The target was the transcriptional regulator SlyA from Eubacteriales, with the sequence: MESNKYIDFVDMWNLIEATSTEFFYDRLAKIGLHRGQPKMLRFLGENDGCRQKDIADRFFLRAASVSGVLNTLEKQGLIERRQNPRSRRETLIYLTEQGKDKLVQVHKFYEEINELWFEDFSEDEYEDLMELLGKLQKSLEKQNQKEQEDKNR

The starting design was a 77-residue minibinder: MPVTPRQRELLRAALDYGSYDAVLAALEEDIPDDPDNGDRLYEMTEAAHDAVIAIRRRGGTLEEAVAAFEAVREEHQ

Predicted complex (target, then binder):
Amino acid sequence: MESNKYIDFVDMWNLIEATSTEFFYDRLAKIGLHRGQPKMLRFLGENDGCRQKDIADRFFLRAASVSGVLNTLEKQGLIERRQNPRSRRETLIYLTEQGKDKLVQVHKFYEEINELWFEDFSEDEYEDLMELLGKLQKSLEKQNQKEQEDKNR
Amino acid sequence: MPVTPRQRELLRAALDYGSYDAVLAALEEDIPDDPDNGDRLYEMTEAAHDAVIAIRRRGGTLEEAVAAFEAVREEHQ
Repeated sequence: MESNKYIDFVDMWNLIEATSTEFFYDRLAKIGLHRGQPKMLRFLGENDGCRQKDIADRFFLRAASVSGVLNTLEKQGLIERRQNPRSRRETLIYLTEQGKDKLVQVHKFYEEINELWFEDFSEDEYEDLMELLGKLQKSLEKQNQKEQEDKNR
Repeated sequence: MPVTPRQRELLRAALDYGSYDAVLAALEEDIPDDPDNGDRLYEMTEAAHDAVIAIRRRGGTLEEAVAAFEAVREEHQ
């Protein structure tokens, strides 16, 4: 019997995405944020004063996409840009005090998500899941690295 | 102006799974990767994704999603 377990995984992944989208989107909107903004605020909380390129590299996003999200966060008063003292043509991205306050709301949001999504999981089951997802993520990074190296030959 | 086959595939994923990244990828095919396009890209992606989610919630079709995508592109020309 030919196994289709890899098709089953892709189907499961797609089902998880389909069922989680409205749950995530509706709750994110209640704290006044859109998809993509929480991860940037969290990154800035750990990497205050980074370059826009650092964000693009971290999330595999194009410069236009990062610029658009950052412009919106700046209009909301959540970030500010300062000139790099070591390079006048480069700006550095900082959380404002409002941005830090919003980040507290983002942390609570993720805590609420975890409680709801994993209510039926034991601590050990959650830790096992995260370990196995971590192995998958590393495998995908390794595969992407190999493909990039092959194209650069 | 017609939606390409790749854009159609991405819109199908957006409709089936609610994927924001699929909508963004579809728009990135039309918009040069330049920070000066950032506001335009962000606004278009938000509008198109909101439209696709609404279509998805009512059980709408891929052709409705394509039409909404095309409308967003025209509004932001």

The site on SlyA included a helical stretch from N14 to D26, a loop bearing H34 and R35, and a loop at R62 leading into a helix that carries A63 to K75. It offered acidic side chains on one side (E22 and D26), basic ones on the other (R62 and K75), and small residues such as A64, S65 and G68 to pack against. The binder met it mainly with its second and third helices and the loop between them. All structures here were modeled, and every effect on binding is a prediction drawn from them. Each step was compared with the working design, the highest ranked up to that point.

The first step, P35→E in the binder's third helix, left the ranking about where it was. Proline had packed on the target's A63. Glutamate instead packed on the target's S67 and hydrogen-bonded to its Q52, while the backbone bond to S67 persisted. These changes may have offset each other, and the starting design was retained.

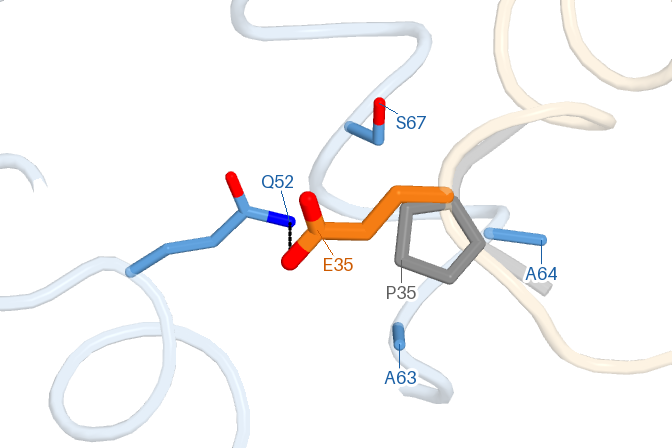
P35→E beside the target's Q52, A63, A64 and S67, with the old side chain gray, the new one orange and target residues blue. Each close-up shows one of several predicted models, with close polar atoms joined by dashes; the description keeps to bonds found in a majority of the models.

The replacement E46→Q, in the same helix, ranked higher and became the working design. Glutamine still rested against the target's H34, although the hydrogen bond to that histidine now came from the binder's Y42. The binder's I53 also gained packing on the target's Y25, while its R57 lost packing on E22. Since glutamine is close to glutamate in size, removal of the negative charge was a plausible cause.

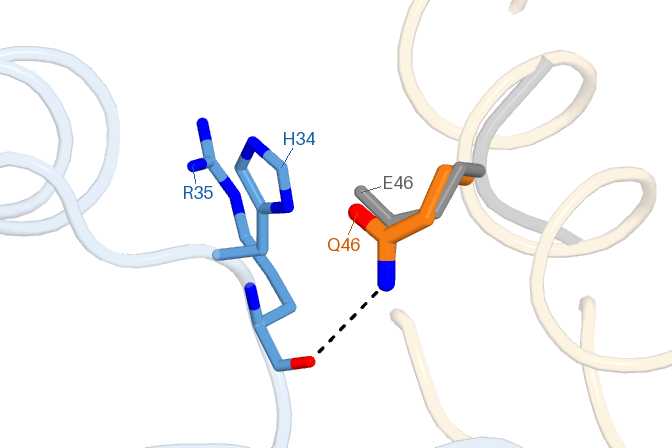
E46→Q with the target's H34 and R35.

Next, Y42→D was predicted to be advantageous and was carried forward. The tyrosine, in the third helix, had lain across the target's G68, V69 and T72 and hydrogen-bonded to H34 and Q37. Aspartate gave up those bonds but kept the packing on G68 and V69 and formed a hydrogen bond to T72. The shorter side chain may have let the second helix settle closer, since the binder's Y20 now touched the target's H34 and G36, and its L24 reached S65.

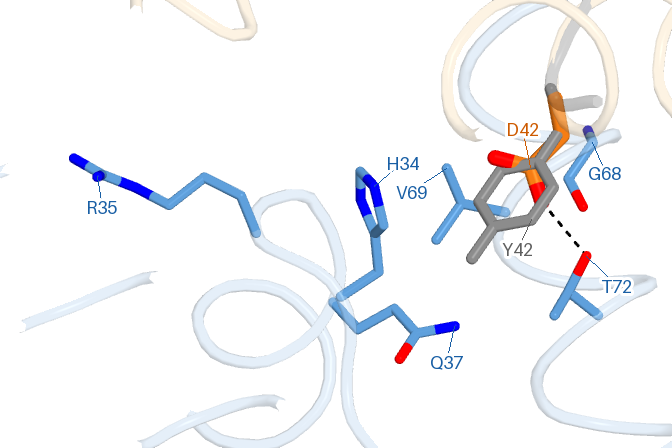
Y42→D among the target's H34, R35, Q37, G68, V69 and T72.

With P32→D, in the binder's connecting loop, the ranking was essentially unchanged. Proline only grazed the target's A64, and aspartate did little more with R62 and A64. Contacts elsewhere were both gained and lost. The position seemed too peripheral to matter much, and the replacement was set aside.

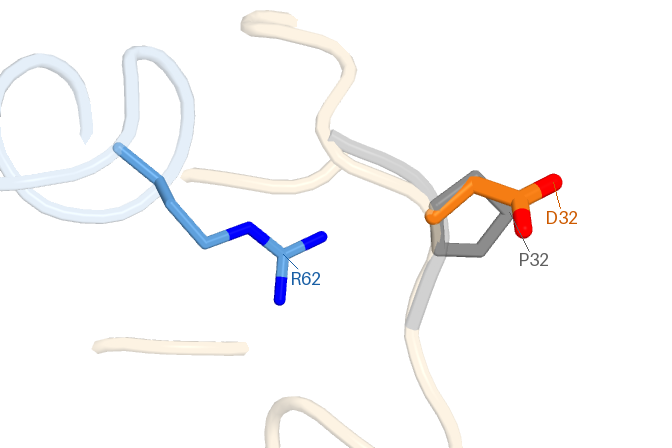
P32→D near the target's R62.

R56→L, farther along the third helix, ranked far lower. Arginine had donated a hydrogen bond to the backbone of the target's A18, whereas leucine, shorter and nonpolar, merely brushed E22. The binder's Y20 and H49 also lost their packing on the target's H34. Arginine probably anchored this end of the helix, and it was kept.

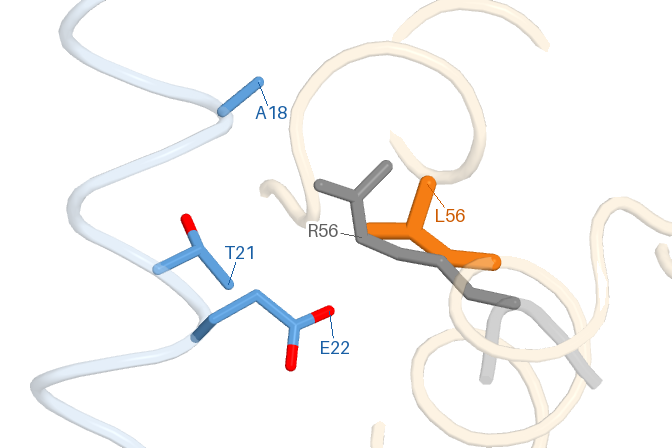
R56→L facing the target's A18, T21 and E22.

The following step combined P32→D, P35→E and H49→F, which together were expected to help and entered the working design. The binder's D32 remained marginal, and its E35 hydrogen-bonded to the target's Q52 while packing on A63 and S67. In the third helix, phenylalanine kept the histidine's contacts with the target's Y25 and H34 and added R35. Both proline replacements had been neutral singly, which pointed toward better packing by the new ring, but H49→F was never tried alone and the gain belonged to the set.

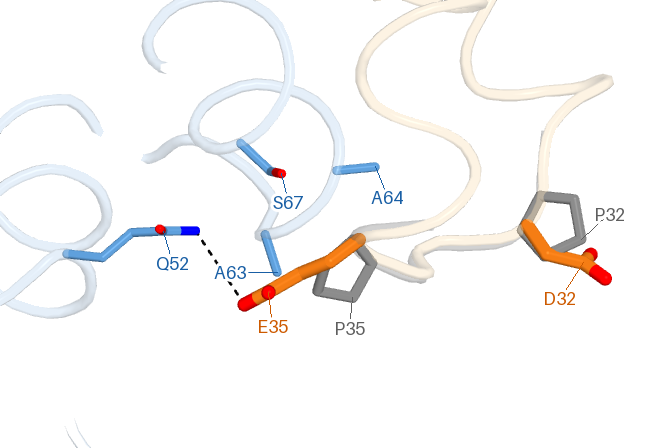
P35→E and P32→D with the target's Q52, A63, A64 and S67.

Made together, Y17→I, L24→F and R57→L were predicted to be severely damaging and were discarded. The complex could no longer be modeled with confidence, so no new contacts could be read. Previously, Y17 in the binder's first helix had packed on the target's N14 and shared a backbone hydrogen bond with A18, L24 had touched S65, and R57 had formed salt bridges with E22 and D26. No single replacement could be blamed.

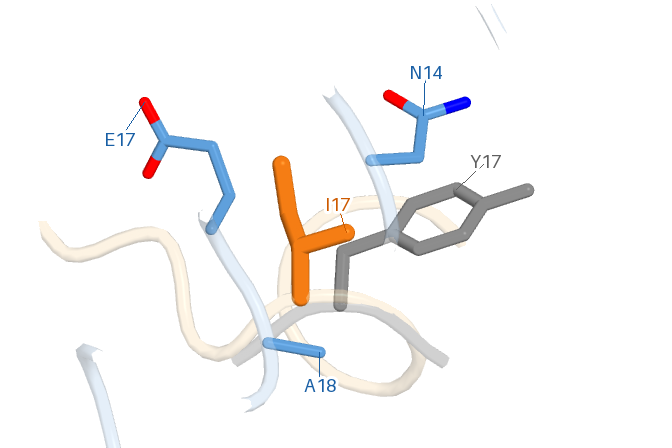
Y17→I beside the target's N14, E17 and A18.

The reversal Q46→E ranked lower, so glutamine stayed. Both side chains packed on the target's H34, and the contacts did not explain the difference. The result nevertheless agreed with the earlier step at this position in suggesting that a negative charge was unfavorable here.

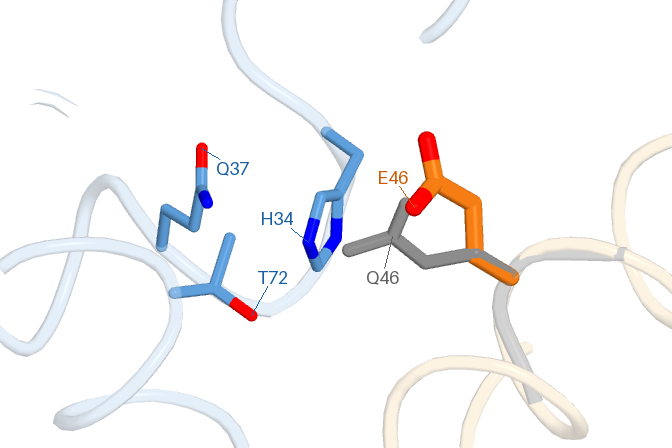
Q46→E with the target's H34, Q37 and T72.

L41→I, in the third helix, was expected to hurt and was not adopted. Leucine covered the target's A64 and S65, but isoleucine, which branches nearer the backbone, reached only A64. New hydrogen bonds from the binder's E28 to the target's S65, and from the backbone of its I31 to R62, apparently did not compensate for the poorer fit.

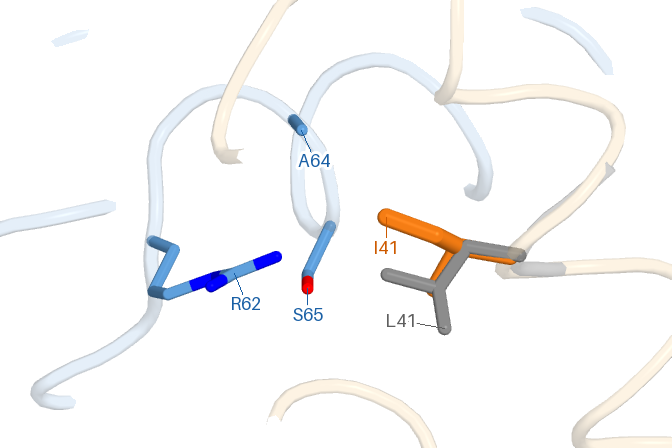
L41→I against the target's R62, A64 and S65.

After L24→A in the second helix, the design ranked much lower. Leucine had packed on the target's S65, while alanine made no lasting contact with SlyA. The same new bonds from the binder's E28 and I31 appeared, again without rescuing the design. Leucine, which was retained, probably filled space that a methyl group could not.

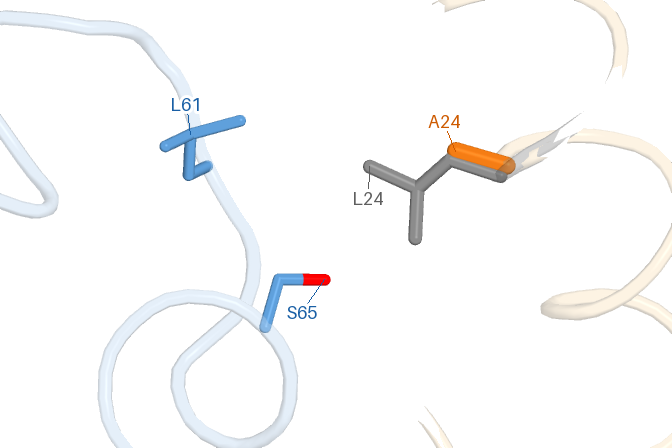
L24→A near the target's L61 and S65.

R57→W was predicted to be damaging. Tryptophan packed on the target's E22 and hydrogen-bonded to it, but the arginine's salt bridges with E22 and D26 were gone. A neutral ring seemed a poor substitute for a positive charge opposite this acidic patch, and arginine remained in place.

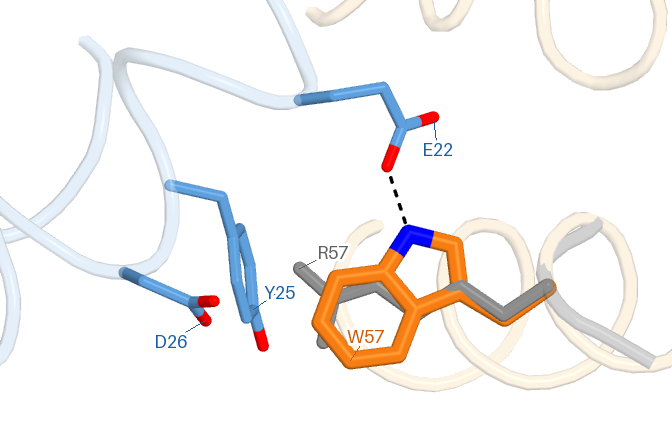
R57→W facing the target's E22, Y25 and D26.

At E28→I, in the second helix, the ranking fell. Isoleucine preserved the packing on the target's R62 but could not form the glutamate's salt bridge. This suggested that charge pairing contributed beyond simple contact, and the working design kept glutamate.

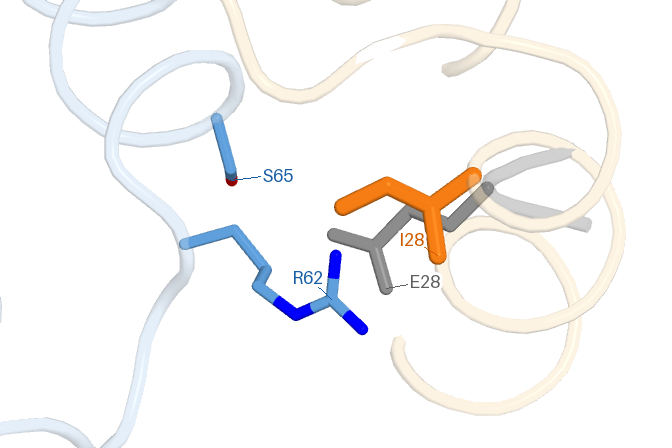
E28→I with the target's R62 and S65.

The replacement F49→R was expected to hurt considerably and was rejected. Of the target's Y25, H34 and R35, which had surrounded the phenylalanine, arginine touched only R35, placing like charges together. The binder's D50 also lost its hydrogen bond to the target's H34, and its Y20 left G36, although its R57 gained packing on Y25. Lost ring packing and charge repulsion could both have contributed.

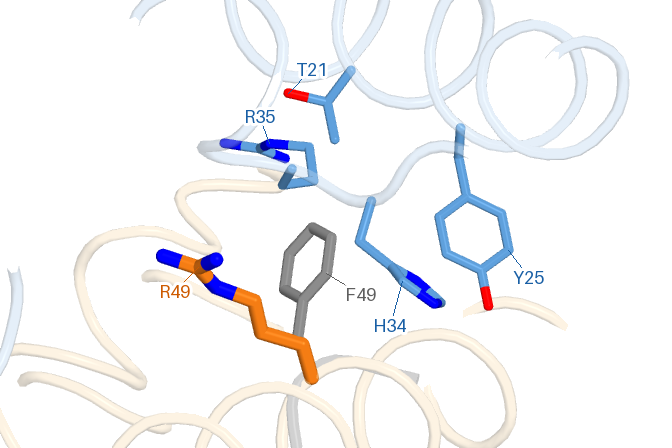
F49→R among the target's T21, Y25, H34 and R35.

D39→Y, in the third helix, ranked far below the working design and went no further. Aspartate had hydrogen-bonded to the target's N71 and formed a salt bridge with K75. Tyrosine packed on both and hydrogen-bonded to K75, but lacked the charge and the bond to N71. The binder's I31 and D33 gained polar contacts with the target's R62, while its Y20 lost G36. A compact acid appeared to suit this spot much better than a bulky ring.

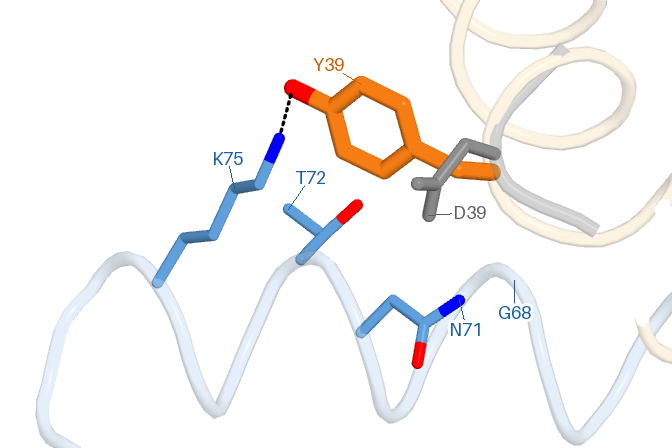
D39→Y beside the target's G68, N71, T72 and K75.

A48→L, also in the third helix, ranked higher and was carried forward. Neither side chain made a steady contact with SlyA, so the interface offered no explanation. Leucine might have improved packing within the binder, but this remained conjecture.

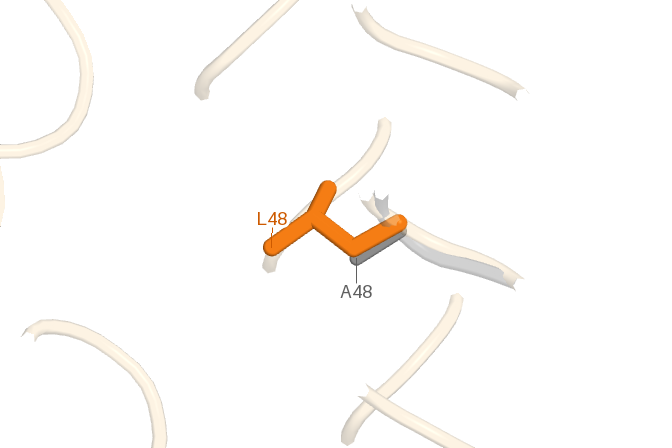
A48→L in the binder, with no target residue close enough to be drawn.

Q46→M was predicted to be tolerated, with no clear gain, and glutamine was kept. Methionine packed on the target's H34 just as glutamine had, although the binder's R57 lost its salt bridge with E22. The position thus appeared to accept either neutral side chain, consistent with charge being the drawback of glutamate.

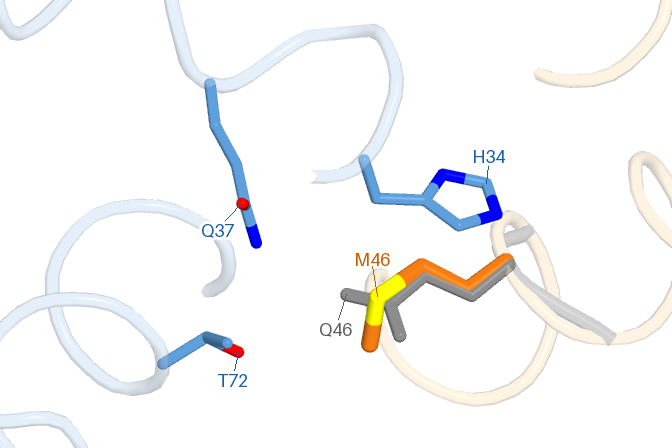
Q46→M with the target's H34, Q37 and T72.

The best design overall carried P32→D, P35→E, Y42→D, E46→Q, A48→L and H49→F. It ranked far higher than the starting design, and its interface was predicted with confidence. Its sequence was: MPVTPRQRELLRAALDYGSYDAVLAALEEDIDDDEDNGDRLDEMTQALFDAVIAIRRRGGTLEEAVAAFEAVREEHQ

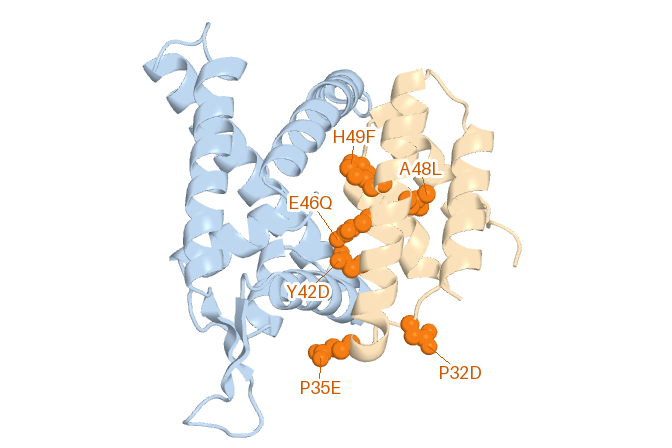
The final complex, with the target pale blue, the binder pale orange and the side chains that differ from the start shown as orange spheres.

Taken together, the predictions favored a binder that matched the charges on both sides of the site. The binder's R56 and R57 faced the acidic side, the former bonding to the backbone of the target's A18 and pairing with E22, the latter pairing with E22 and D26. On the basic side, the binder's E28 paired with the target's R62, and its D39 with K75. Nonpolar or aromatic replacements at any of these positions ranked lower, even where they kept contact.

Between the charges, the predictions favored close packing: leucines at binder positions 24 and 41 against the target's A64–S65 surface, and phenylalanine at 49 against Y25, H34 and R35. They preferred aspartate to tyrosine at binder position 42, beside the target's G68, V69 and T72, a neutral side chain at 46, and leucine to alanine at 48, away from the interface. Binder positions 32 and 35 were permissive of the acids tried. The changes to avoid, on this modeled evidence, were loss of the salt bridges, a small residue at binder position 24, isoleucine at 41, glutamate at 46 and arginine at 49.